# Fitting a nanobody to an EthD domain, mutation by mutation

A leucine projects from a helix of an EthD domain-containing protein from Actinomycetota, offering a greasy foothold among polar neighbors. That protein is our target, and the binder is a nanobody modelled over the leucine. The structures here are computed, and every effect on binding comes from a calculation, with nothing measured at the bench.

Target sequence: MLKLTFCMHRLPHLTREQFQNYWENKHPLSAPSNAVEVLGIRKYIQVFPLSEADNSSVKKVRNGSNEFDGVAEIWIDDLETFTTKWKTGEGKEAFESFLEDEKNFVDWERSICFLAEEKVVLGGQ

Starting nanobody: EVQLVESGGGLVKPGGSLRLSCAASGFTFSDYDLAWFRQAPGKEREFVSAILDDGDAYYVDSVKGRFTISRDNAKNSLYLQMNSLRAEDTAVYYCAARRKYSDEGGFVDYWGQGTLVTVSS

Numbering runs sequentially along each chain, without an antibody scheme. At the start, the nanobody's A35, F37, F47 and R98 surround the target's L29. Its CDR2 loop lies along the target's N21 to K26, while F107 in CDR3 reaches a hydrophobic patch. Each design is compared with its parent, the best design so far.

## CDR1 and CDR2 along the helix

What comes of D to N at position 33 in CDR1, together with L to V at position 52 in CDR2? Predicted affinity is higher, and this design becomes the parent. The aspartate only grazes the target's N25, whereas the asparagine rests against it and forms a hydrogen bond, although the nanobody's K100 loses its own bond to N25. V52 keeps leucine's contact with N25 and adds the target's K26. Either mutation could be responsible.

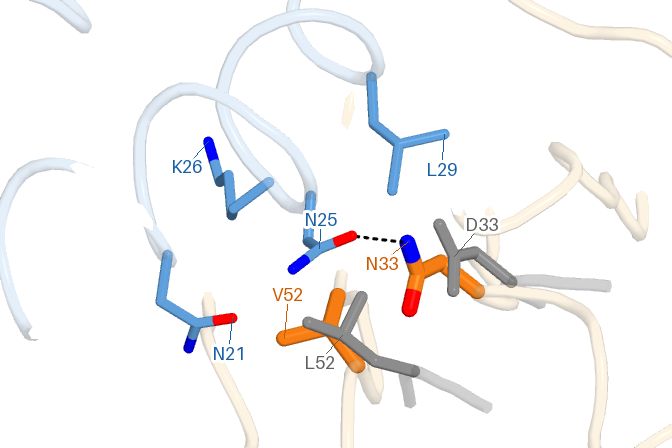
D to N at position 33 and L to V at position 52, with old side chains gray, new ones orange, and the target's N21, N25, K26 and L29 blue. These views use one predicted model apiece and draw its polar contacts as dashes; some don't hold up in repeat predictions, and the text doesn't count them.

Does D to Q at position 56 matter? Predicted affinity is about the same, so the parent stays. Both side chains only brush the target's N21, suggesting that this CDR2 charge contributes little.

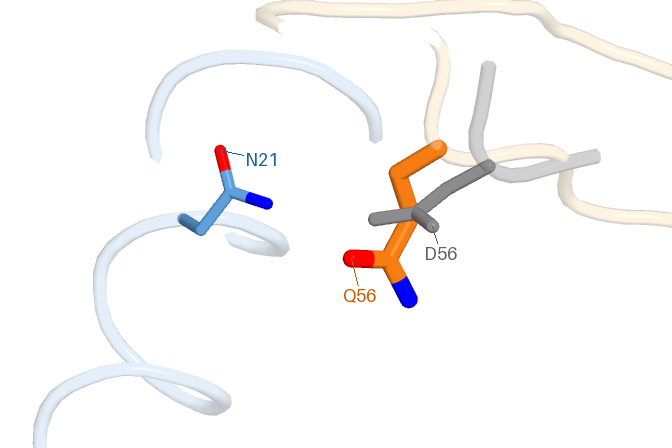
D to Q at position 56, beside the target's N21.

How about A to S at position 35 in CDR1? It is expected to reduce affinity sharply. The alanine sits against the target's L29, and the serine design cannot be placed reliably. Burying a hydroxyl beside leucine may be costly.

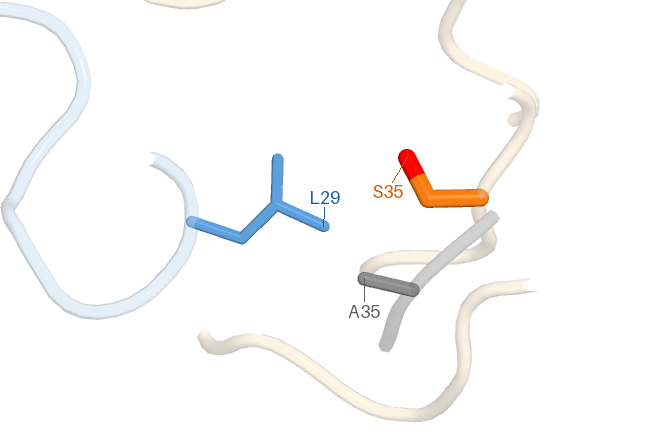
A to S at position 35, with the target's L29.

What does V to F at position 52 do? Predicted affinity is far lower. Valine fits against the target's N25 and K26, but with phenylalanine no convincing complex emerges. The ring is probably too bulky for the space.

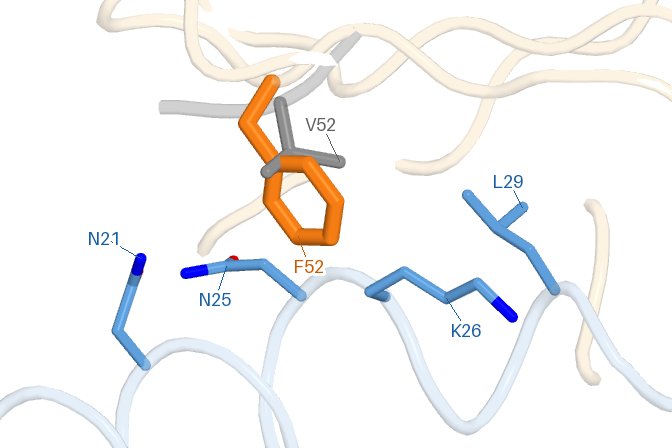
V to F at position 52, overlaid on the parent's pose near the target's N21, N25, K26 and L29.

And D to Y at position 53 in CDR2? This mutation is expected to enhance affinity, and it carries forward. The aspartate touches the target's N21, while the tyrosine lies against N25. The nanobody's D54 now hydrogen-bonds to N21, and its E44 no longer sits near the target's similarly charged E93, so some of the benefit may be indirect.

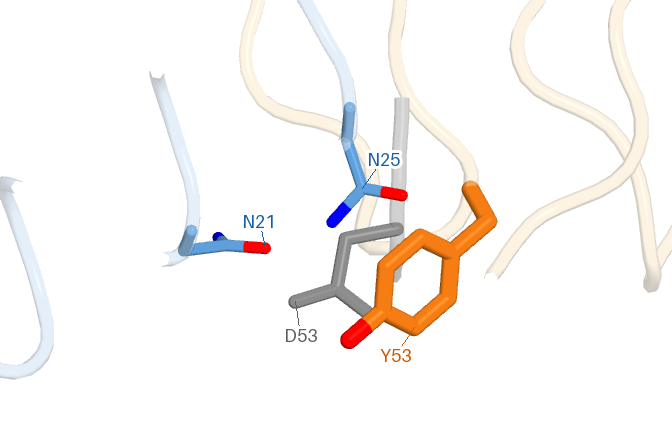
D to Y at position 53, with the target's N21 and N25.

## CDR3 and CDR2 on either side of the site

What follows from Y to G at position 101 in CDR3? Predicted affinity is higher, making this the new parent. Tyrosine leans on the target's E24, which glycine hardly reaches. The contacts do not explain the gain.

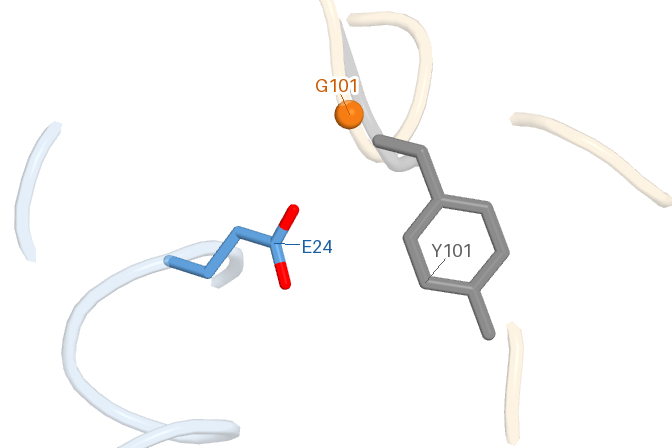
Y to G at position 101, beside the target's E24.

How does V to L at position 52 fare alongside Y to K at position 53? The pair is expected to enhance affinity, and both are kept. Leucine, the starting residue, covers the target's N25 and K26 as valine does. Lysine gives up most of tyrosine's contact with N25, and the nanobody's F107 leaves the target's A35. Nothing in these contacts accounts for the result or singles out either mutation.

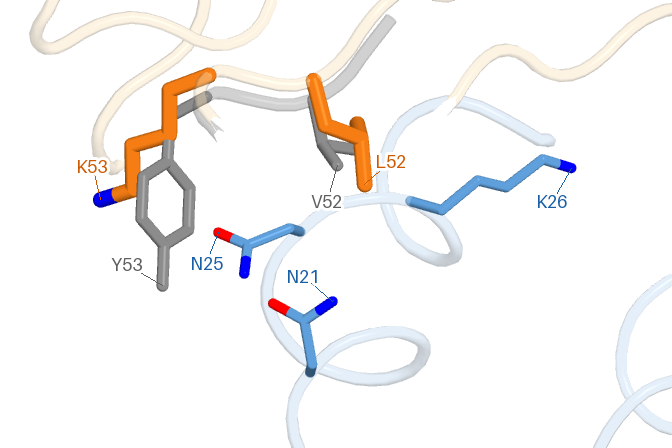
V to L at position 52 and Y to K at position 53, with the target's N21, N25 and K26.

What is the effect of F to Y at position 107? Predicted affinity is much lower. Phenylalanine nestles among the target's P28, V36, Y44 and F98, while the tyrosine design has no dependable binding geometry. The patch likely lacks room or a polar partner for the hydroxyl.

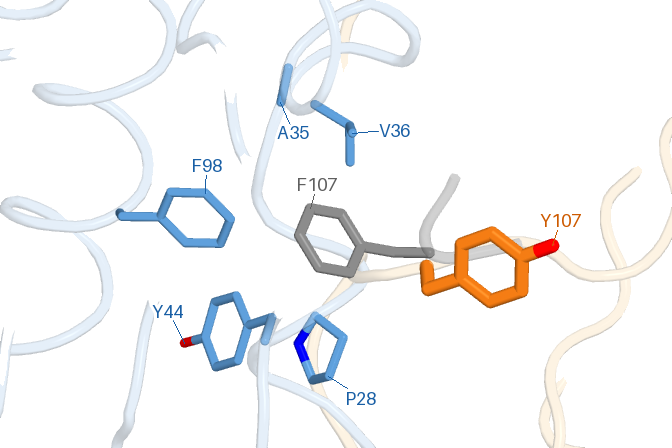
F to Y at position 107, overlaid on the parent's pose among the target's P28, A35, V36, Y44 and F98.

What about F to I at position 107, with D to G at position 54? Predicted affinity is lower. Isoleucine retains the target's P28 and V36 but misses the aromatic Y44 and F98, and glycine loses the hydrogen bond to the target's N21. An underfilled patch is a plausible cause, though the mutations are not separated here.

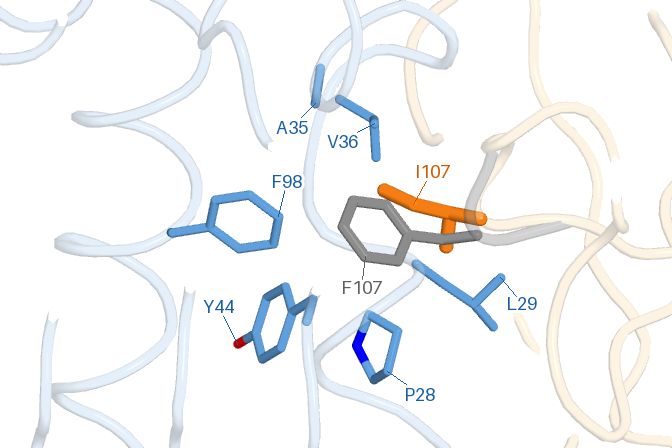
F to I at position 107, with target residues including P28, V36, Y44 and F98.

## Around the target's N21, N25 and K26

Does L to I at position 52 make a difference? Predicted affinity is essentially unchanged, and leucine stays. Both isomers meet the target's N25 and K26, and a new hydrogen bond from the nanobody's N33 to the backbone of N25 brings no clear advantage.

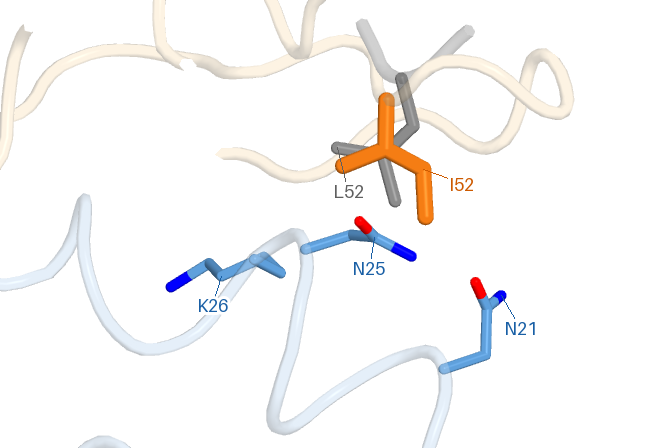
L to I at position 52, near the target's N21, N25 and K26.

Where does N to F at position 33 lead? It is expected to reduce affinity greatly. The ring still touches the target's N25 but cannot replace asparagine's hydrogen bond. The nanobody's L52 and D54 also lose their respective holds on the target's K26 and N21, suggesting that the bulk disturbs CDR2.

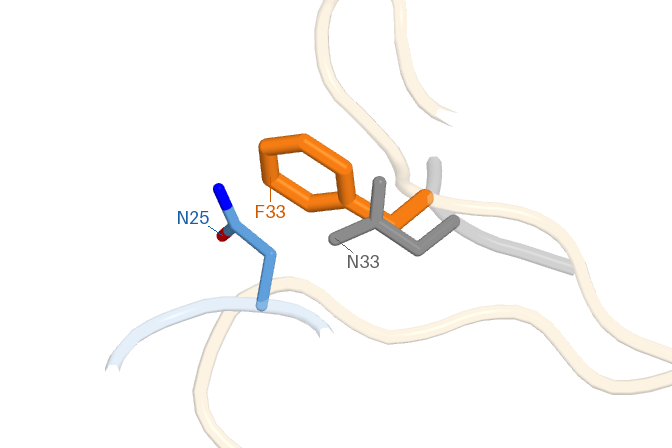
N to F at position 33, beside the target's N25.

How does CDR2 respond to Y to T at position 58? Predicted affinity is far lower. Tyrosine spans the target's Y22 and K26, whereas threonine reaches only K26. The short side chain probably sacrifices useful aromatic packing.

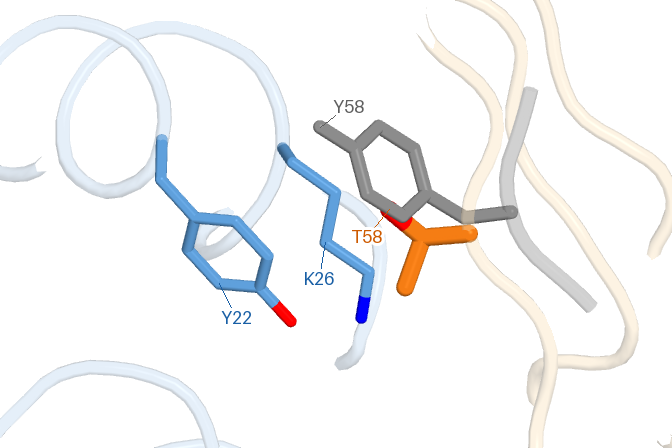
Y to T at position 58, with the target's Y22 and K26.

What if D to T at position 54 accompanies R to K at position 98 in CDR3? Together they are expected to reduce affinity substantially. Threonine drops the hydrogen bond to the target's N21, and lysine loses arginine's packing against the target's P28 and L29. Lysine preserves the charge, so arginine's reach and flat tip may matter, but its share of the loss is uncertain.

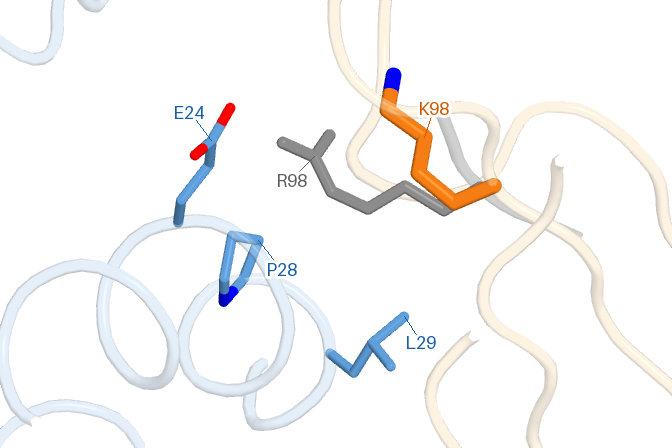
R to K at position 98, near the target's E24, P28 and L29.

What happens with D to T at position 56 plus Y to W at position 58? Predicted affinity is much lower. Position 56 remains peripheral, and tryptophan adds the target's N21 to tyrosine's contacts. Across the interface, however, the framework's E44 and R45 lose the hydrogen bonds they make in the parent to the target's N34 and S33. The larger ring may nudge the nanobody off that loop.

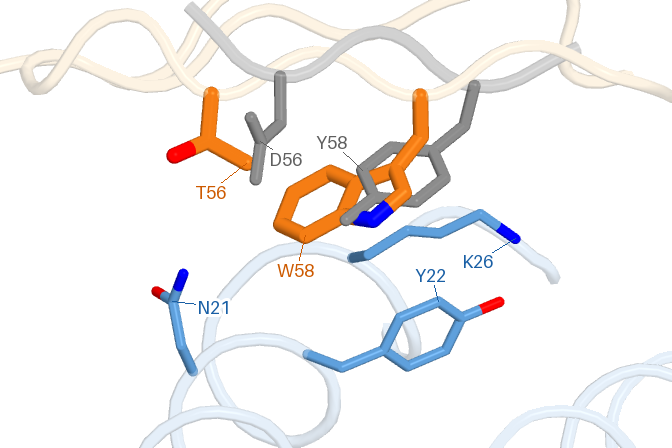
Y to W at position 58 and D to T at position 56, with the target's N21, Y22 and K26.

And D to N at position 54 alone? Predicted affinity holds roughly level, so the parent keeps aspartate. Asparagine merely skims the target's N21, which suggests that aspartate's hydrogen bond there is dispensable.

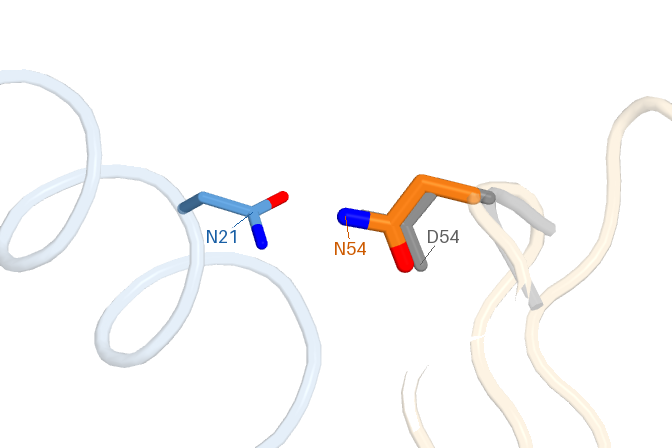
D to N at position 54, beside the target's N21.

## The surface facing the target's L29

How does A to M at position 35 combine with D to T at position 56? Predicted affinity is far lower. Methionine still meets the target's L29, while threonine has no consistent partner. The nanobody shifts, losing the packing of its N33 against the target's N25 and the link from its E44 to the target's N34. The long methionine may act as a wedge.

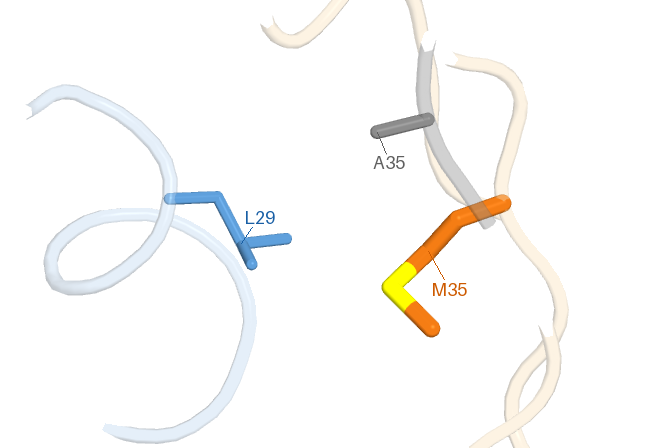
A to M at position 35, with the target's L29.

What of A to Y at position 50 in CDR2, with R to H at position 98? These mutations are expected to reduce affinity severely, and the model finds no trustworthy placement. In the parent, A50 just reaches the target's L29, and R98 lies across P28 and L29. Crowding by tyrosine or histidine's shorter reach could be responsible.

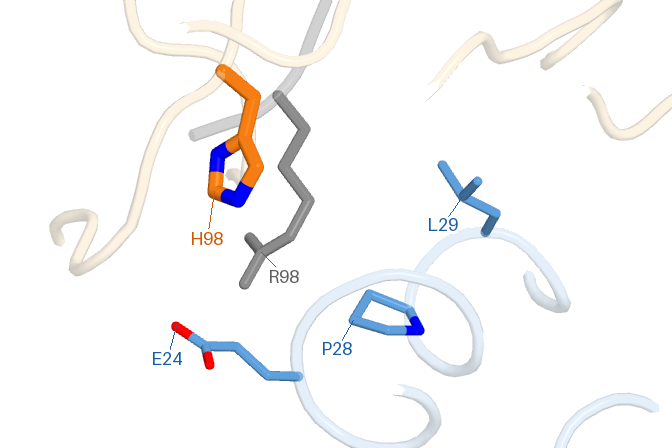
R to H at position 98, near the target's E24, P28 and L29.

What results from K to P at position 53 with R to G at position 98? Predicted affinity is much lower, and the bound arrangement is uncertain. Lysine has only a glancing contact with the target's N25, but proline could distort CDR2. Glycine removes the side chain that covers the target's P28 and L29. Either could contribute.

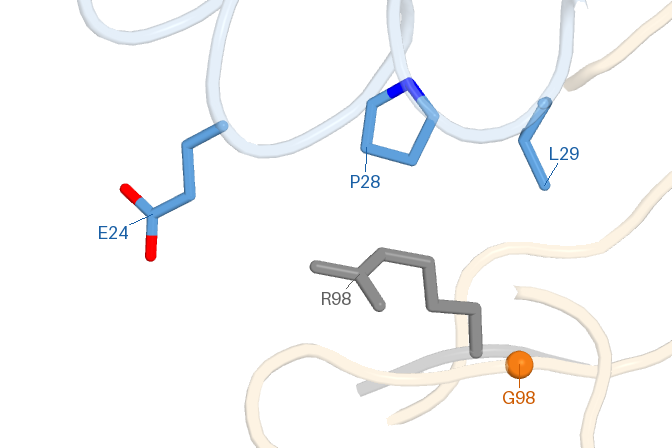
R to G at position 98, with the target's E24, P28 and L29.

## The whole interface

The best design overall has far higher predicted affinity than the start. It carries D to N at position 33, D to K at position 53 and Y to G at position 101, with position 52 back at leucine.

Its sequence: EVQLVESGGGLVKPGGSLRLSCAASGFTFSDYNLAWFRQAPGKEREFVSAILKDGDAYYVDSVKGRFTISRDNAKNSLYLQMNSLRAEDTAVYYCAARRKGSDEGGFVDYWGQGTLVTVSS

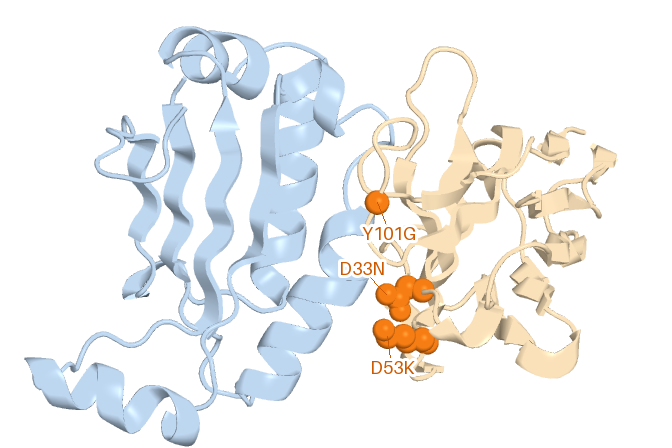
The final complex, with the target pale blue, the nanobody pale orange and side chains that differ from the start as orange spheres.

The predictions favor a close, nonpolar fit around the target's L29, with a small alanine at nanobody position 35 joined by F37 and F47. They favor phenylalanine at 107 for the hydrophobic patch and tyrosine at 58 for the target's Y22 and K26. Arginine looks preferable at 98, although every replacement comes with a second mutation.

Near the target's N25, the modelled preference is for a hydrogen-bonding asparagine at nanobody position 33 and a medium aliphatic side chain at 52. Positions 53, 54 and 56 allow some variation, and 101 does better as glycine than as tyrosine. The predictions argue against adding hydroxyls at 35 or 107, placing phenyl rings at 33 or 52, shortening 58, or adding bulk that may pull the framework away from the target's S33 and N34.